# Editing a minibinder against a DUF3224 protein

The target is a DUF3224 domain-containing protein from an Acidobacteriota bacterium.

Target sequence: MASSGEYSFTRTGFTLTETSPGVLTHVTSFEGSATEFNAPLGSLSYSQPLSEGGASSGTCTWVAKTILEDGTVLADIAHGTFERIGMELRVRIKLNHDLSDGRKLRTEGILNHADGSWTGTYVEVS

Starting binder sequence: SYKGLTPKEAMAKFEELASFSRDPEAGKELRKRVLEIMRKNGVKTLTFRDGSPEAKEFLKELFS

Structure prediction before any mutation:
């Protein structure tokens, strides 16, 4: 039976970088909590060329560290998609995670740009 | 023009336009202004803590 849980993150900061001519990379930092994971800390990133308008959906990458109750530190690398929800300042984020202990998770959540909150659910898929 | 935004509203608008936008001209203009600010300051990277005075000044300039 696969484990599942919830997560709740808050934006702590952001970084803007011209990673190559005409490409702006936006990285948003988050910290928070999750059902089985203490003190998750990570960054969500995506890039767009300056010549393009904004997109309502695309790909994104999450890189994080989290801590288990016994103090074990796990690395977390995830790839997935973002999608704007209607006319509101909300974005759906879906990610497929690879944890450094071999576990794989699938997450889905909502990032609310109005307050920087990012909440959702995870399920272990292997 | 986004004059008159509170710092919280400016942050929300920035995140919307930087992350996604169905208004492609607004998104393009925002990214152009970000680069102009970077060039003015001679940097390729800008990093801010959420809610800091530096972040507020950046957003004020961006939406001026």
């Amino acid at each position: 039976m696969a484990s599942s849980g919830e997560y709740s993150f808050t934006r702590t900061g952001f970084t803007l970088t011209e990673t190559s001519p005409g490409v702006l990379t936006h990285v948003t930092s988050f910290e928070g909590s999750a059902t089985e994971f203490n003190a998750p800390l990570g960054s969500l990133s995506y890039s767009q060329p300056l010549s393009e308008g904004g997109a309502s959906s695309g790909t994104c990458t999450w890189v994080a560290k989290t801590i288990l109750e016994d103090g074990t530190v796990l690395a977390d690398i995830a790839h997935g998609t973002f999608e704007r929800i209607g006319m509101e300042l909300r974005v759906r984020i879906k990610l497929n995670h690879d944890l450094s202990d071999g576990r794989k998770l699938r997450t889905e959540g909502i990032l609310n740009h109005a307050d920087g909150s990012w909440t959702g659910t995870y399920v272990e898929v292997s | 023009s986004y004059k008159g935004l509170t710092p919280k509203e400016a942050m929300a608008k920035f995140e919307e336009l930087a992350s996604f936008s169905r208004d492609p001209e607004a998104g393009k203009e925002l990214r152009k202004r970000v680069l102009e600010i970077m060039r003015k300051n001679g940097v390729k990277t800008l990093t801010f803590r959420d809610g800091s005075p530096e972040a507020k000044e950046f957003l004020k300039e961006l939406f001026s």

All structures and outcomes here come from comparing computed predictions, and none is measured.

## Trial 1

Q: How does M11F + R22A, in the binder's first helix and the following loop, compare with the starting design?

A: It is disfavored by the calculation, so the start remains the parent, the design being edited. F11 meets target R11 and F14, as methionine does. A22 removes a positive charge near target R84 but hardly reaches that residue, and binder S19 loses its backbone hydrogen bond to target Q48. These losses may outweigh any relief from repulsion.

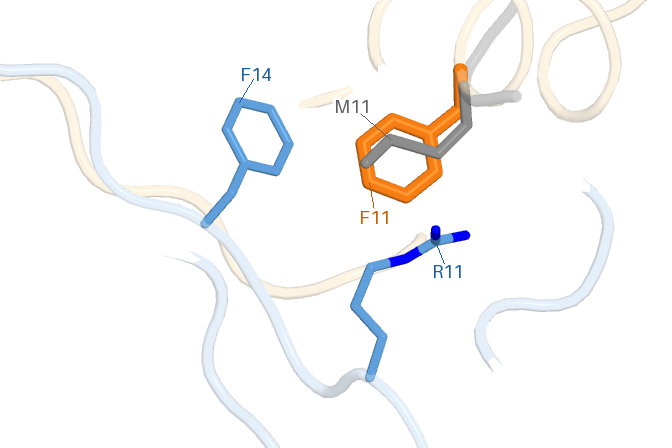
M11F beside target R11 and F14, with the old side chain gray, the new one orange and target residues blue. Only one of the repeated predictions is pictured each time, with dashes for its possible hydrogen bonds; the text goes by what most predictions agree on, which may be fewer bonds.

## Trial 2

Q: What does E15Y + R22Q do in the same helix and loop?

A: The variant is expected to be a weaker binder and is dropped. Y15 adds contacts with target F14 and H26, while neutral Q22 lies against target R84 and M87. However, binder M11, A12 and S19 lose contacts with target R11, A114 and Q48, respectively. The bulky tyrosine may displace its own helix.

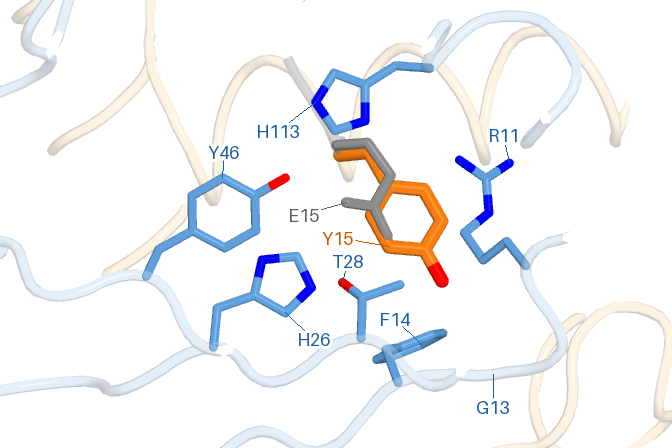
E15Y with target R11, F14, H26 and H113.

## Trial 3

Q: What follows from E16P + F48H, in the binder's first helix and its strand?

A: The pair is strongly disfavored by the calculation, and the parent stays. In the parent, E16 touches target L89, while F48 rests against target F14 and pairs with its backbone. The variant cannot be placed reliably, so its contacts are unknown. Proline lacks a backbone NH and could disrupt the helix, though this trial cannot separate the edits.

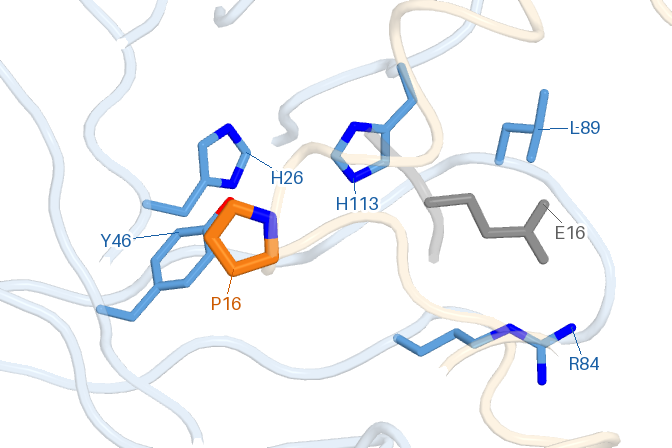
E16P laid onto the parent's pose, near target R84, L89 and H113.

## Trial 4

Q: How does the first helix respond to E16D + F20T?

A: The edits are predicted to stabilize the complex, and this becomes the parent. D16 keeps the contact with target L89, reaches target H113 and forms a salt bridge with target R84. T20 retains phenylalanine's contacts with target F82 and V91, adds target Y46, and hydrogen-bonds to target H113 and, through its backbone, R84. Short polar side chains seem to suit this mixed polar and nonpolar patch, but neither edit can be credited alone.

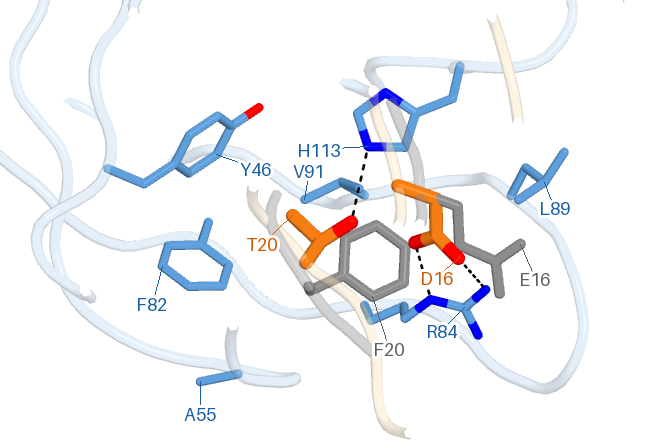
E16D + F20T among target Y46, F82, R84, L89, V91 and H113.

## Trial 5

Q: What is the effect of L5M + N41R, in the binder's opening loop and second helix?

A: Predicted binding is essentially unchanged, and the parent is kept. Neither position engages the target consistently before or after, which probably explains the result. A new contact between binder K8 and target D115 makes no evident difference.

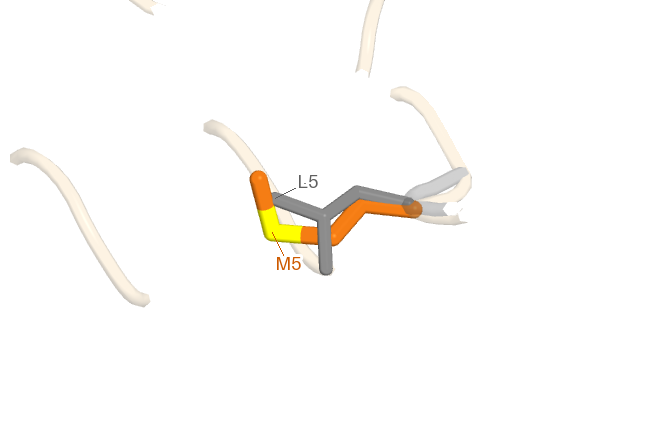
L5M, with no target residue near enough to draw.

## Trial 6

Q: How does A18I + F58W fare in the first and third helices?

A: It is predicted to destabilize the complex greatly and is discarded. Binder position 18 trades target H26 for target L16. Binder F58 sits against target F14 and L16, whereas W58 makes no lasting contact. Both replacements are larger, and they may not fit the space available.

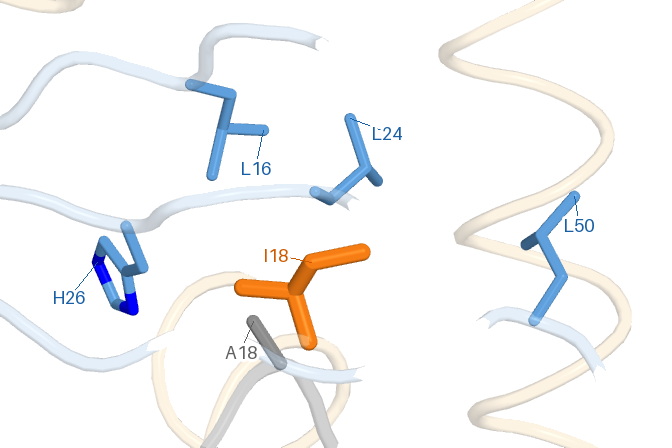
A18I near target L16, L24, H26 and L50.

## Trial 7

Q: What happens when M11L + F14L puts leucines in the first helix?

A: A much weaker binder is expected, so the parent stands. L11 keeps target F14 but lets go of target R11. The binder's F14 spans target F14, L16 and H26, while L14 holds none of them steadily. Leucine is hydrophobic too, but it apparently lacks the reach of the aromatic ring.

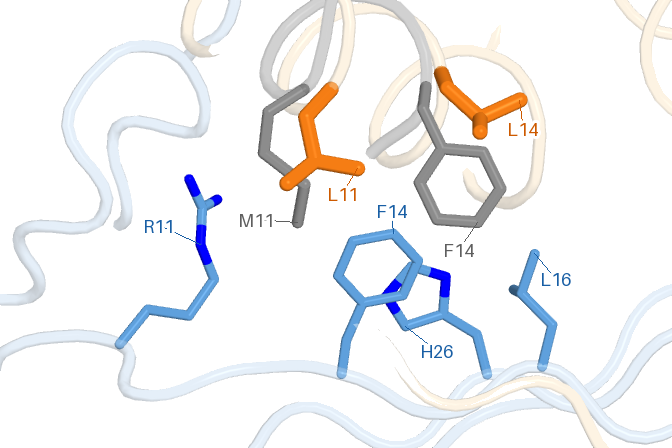
M11L + F14L facing target R11, F14, L16 and H26.

## Trial 8

Q: Where does A12E + L46W, in the first helix and the strand, leave the design?

A: It is disfavored by the calculation and set aside. E12 still touches target A114, and W46 preserves the backbone pairing with target L16, so these contacts do not explain the result. Elsewhere the changes are mixed: binder K8 gains a hydrogen bond to the backbone of target A114, while binder E15 loses its bond to target T28.

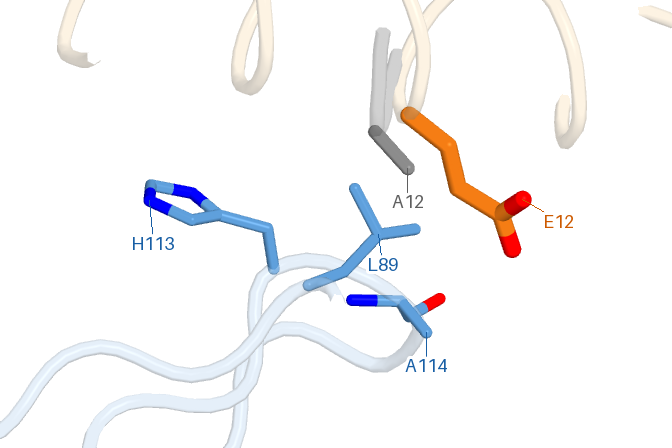
A12E beside target L89, H113 and A114.

## Trial 9

Q: What comes of T20M + R31W, in the first and second helices?

A: The calculation strongly disfavors it, and the parent is retained. M20 still meets target F82 and V91, but loses target Y46 and the hydrogen bond to target H113. W31 lies against target L24, Q48 and L50 without arginine's bond to the backbone of target G22. Binder E15 also loses its bonds to target H26 and T28. Nonpolar bulk seems a poor substitute for these polar interactions.

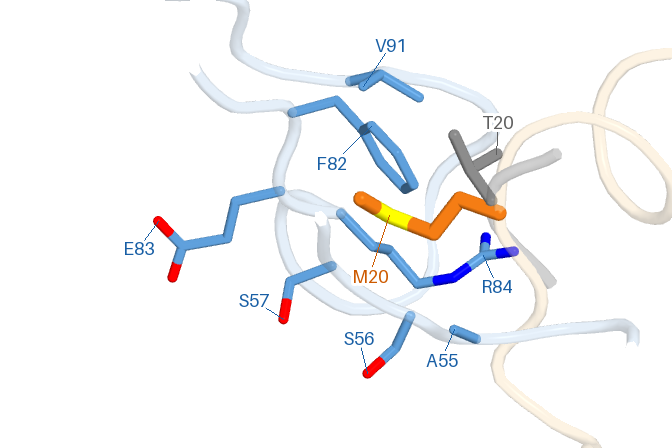
T20M near target F82, R84 and V91.

## Trial 10

Q: How does F48A + F58L, in the strand and third helix, compare with the parent?

A: It is expected to be a far weaker binder and is not kept. A48 maintains both contact and backbone pairing with target F14. L58 also touches that residue but no longer reaches target L16. Removing both rings probably leaves this hydrophobic patch less well covered.

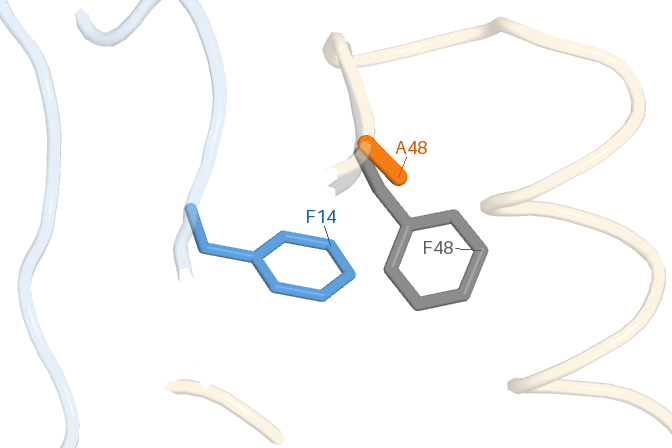
F48A beside target F14.

## Trial 11

Q: What does F14V + R22A do in the first helix and adjoining loop?

A: It is predicted to destabilize the complex severely, leaving the parent in place. V14 touches target F14 but loses target L16 and H26. A22 removes the like charge near target R84, along with a hydrogen bond to the backbone of target M87. As in trial 7, the missing ring at binder position 14 is a likely cause, though again it is not isolated.

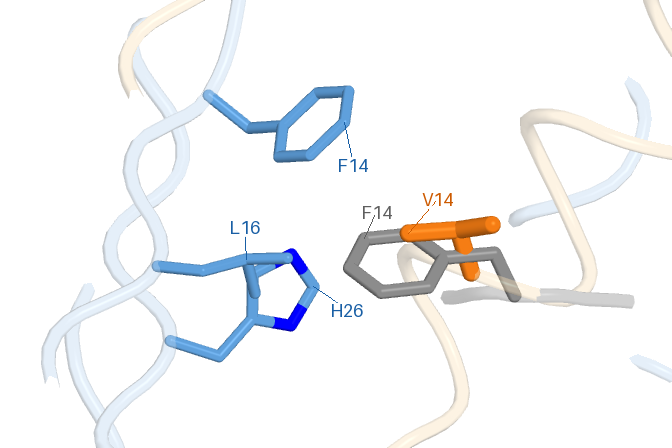
F14V facing target F14, L16 and H26.

## Trial 12

Q: How is A18S + M38I received in the first and second helices?

A: The calculation disfavors it, and the parent continues. S18 turns alanine's simple contact with target H26 into a hydrogen bond, but binder E15 loses its bond to target T28. Branched I38 meets target L16 in place of target T17 and L24. The new bonding may not repay the loss of methionine's flexible fit.

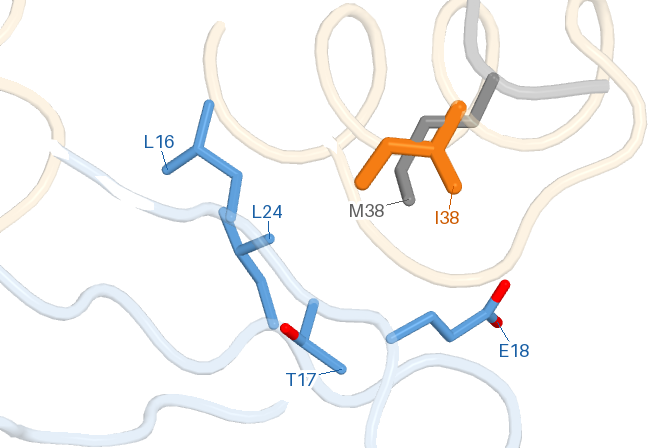
M38I near target L16, T17, E18 and L24.

## Trial 13

Q: What results from R22E + F48H, in the loop after the first helix and in the strand?

A: The variant is expected to be a stronger binder and becomes the parent. Position 22 leaves target M87 for target S56 and no longer places a positive charge beside target R84, although no salt bridge appears. H48 preserves the contact and backbone pairing with target F14. Charge reversal plausibly helps, but the edits are not separated, and the earlier pairs with a neutral residue at 22 are disfavored. Histidine's acceptance here points to proline as the problem in trial 3.

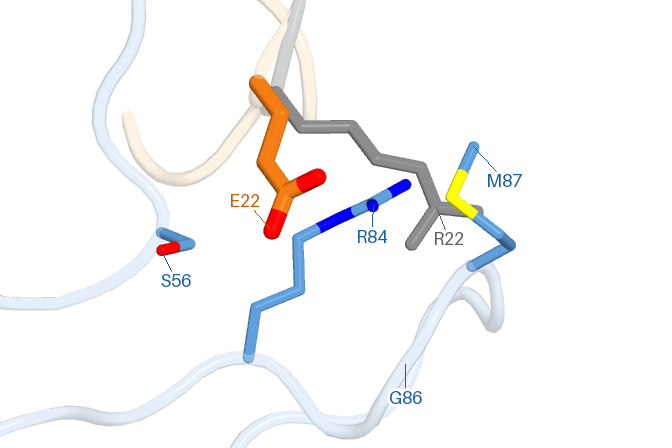
R22E with target S56, R84 and M87.

## Trial 14

Q: What is the effect of A18I + T20Y, both in the first helix?

A: The pair is predicted to destabilize the complex and is dropped. I18 keeps target H26 and adds target L16. Y20 only grazes target G54, A55 and R84, giving up threonine's place against target Y46, F82 and V91 and its bond to target H113. Tyrosine appears too long for that site.

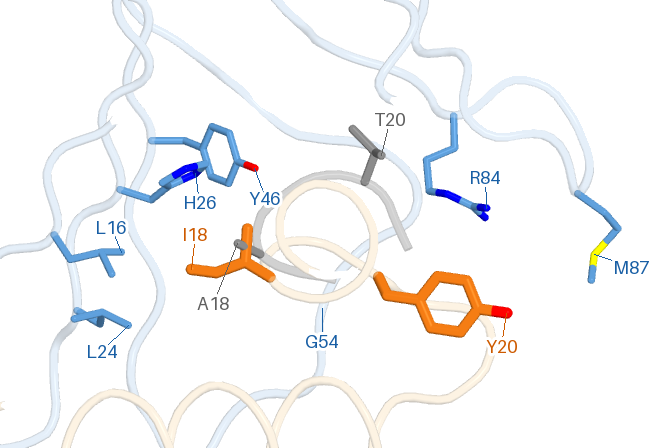
A18I + T20Y near target L16, H26, Y46, G54 and R84, with the parent laid onto the new pose.

## Trial 15

Q: How does H48N + D50E fare in the strand and the loop beyond it?

A: The calculation finds little difference, so the parent stays. N48 interacts with target F14 much as histidine does. E50 keeps the salt bridge to target R11 and the backbone bond to target T12, though it no longer nestles against the latter. Preserving backbone pairing and charge seems sufficient here.

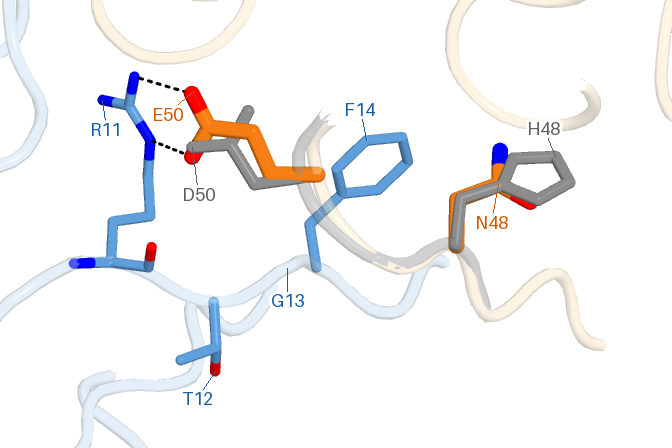
H48N + D50E along target R11, T12, G13 and F14.

## Trial 16

Q: What follows from F14V + D50I, in the first helix and the loop after the strand?

A: Predicted binding is much weaker, and neither edit is kept. V14 has no stable hold on target F14, L16 or H26. I50 spreads along target R11 through F14 and retains the backbone bond to target T12, but cannot form aspartate's salt bridge with target R11. The lost ring, the lost charge or both could be responsible.

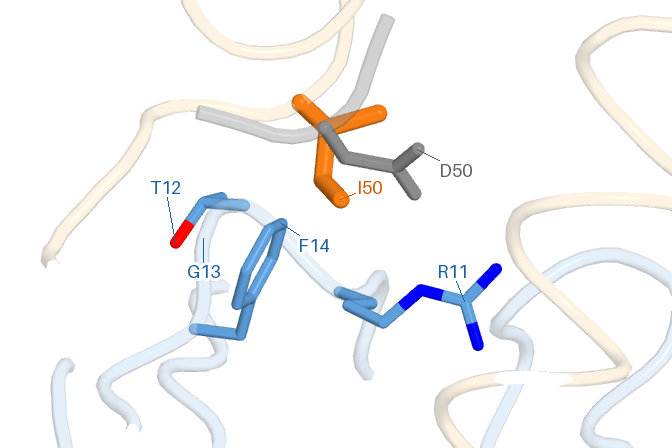
D50I along target R11, T12, G13 and F14.

## Trial 17

Q: How does R31M + R49H, in the second helix and the strand, compare with the parent?

A: It is heavily disfavored by the calculation, and the parent stands. M31 keeps target L24 and exchanges target S51 for L50. H49 hydrogen-bonds to the backbone of target T12, which R49 only brushes. These contacts do not explain so large a change.

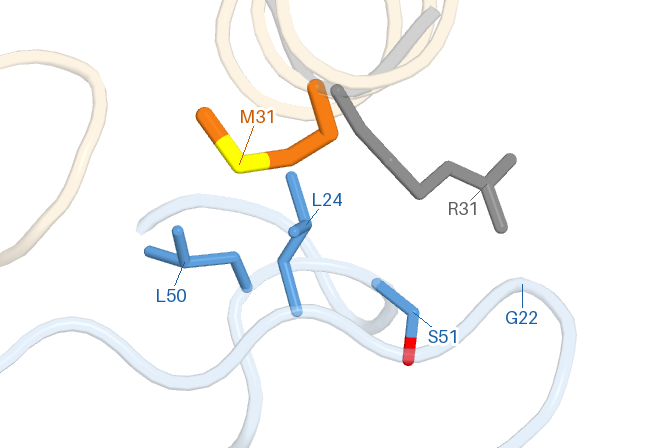
R31M near target G22, L24, L50 and S51.

## What this target wants from a binder

The best design comes from trial 13 and carries E16D + F20T + R22E + F48H. It is predicted to bind far more strongly than the start, with a confidently modelled interface.

Final binder sequence: SYKGLTPKEAMAKFEDLASTSEDPEAGKELRKRVLEIMRKNGVKTLTHRDGSPEAKEFLKELFS

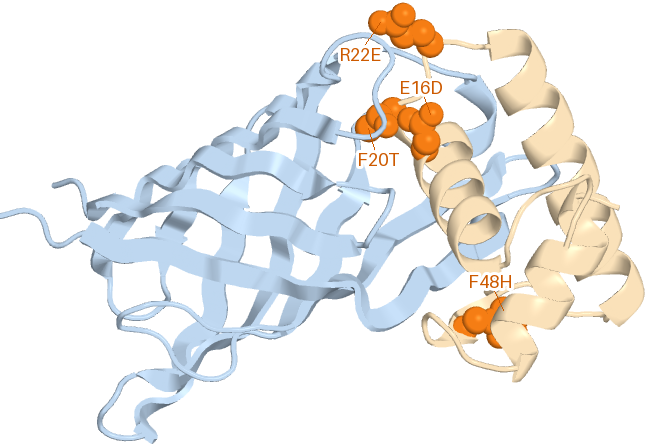
The final complex, with the target pale blue, the binder pale orange and side chains changed from the start as orange spheres.

The predictions favor hydrophobic cover over target F14, L16 and L24, supplied by binder F14 and F58 together with M11 and M38. Alongside it, binder positions 44, 46, 48 and 50 pair with the backbone of a target strand, and position 48 accepts histidine or asparagine.

They also favor acidic binder residues near the target's arginines: D16 and E22 around target R84, and aspartate or glutamate at 50 for target R11. Small, hydrogen-bonding T20 suits the site at target Y46, F82, V91 and H113, while binder E15 bonds to target H26 and T28.

Designs are disfavored when they shrink binder F14, replace F58 or R31, enlarge A18 or T20, put proline at 16, or remove the charge at 50. Because every trial combines edits, each of these preferences remains an inference.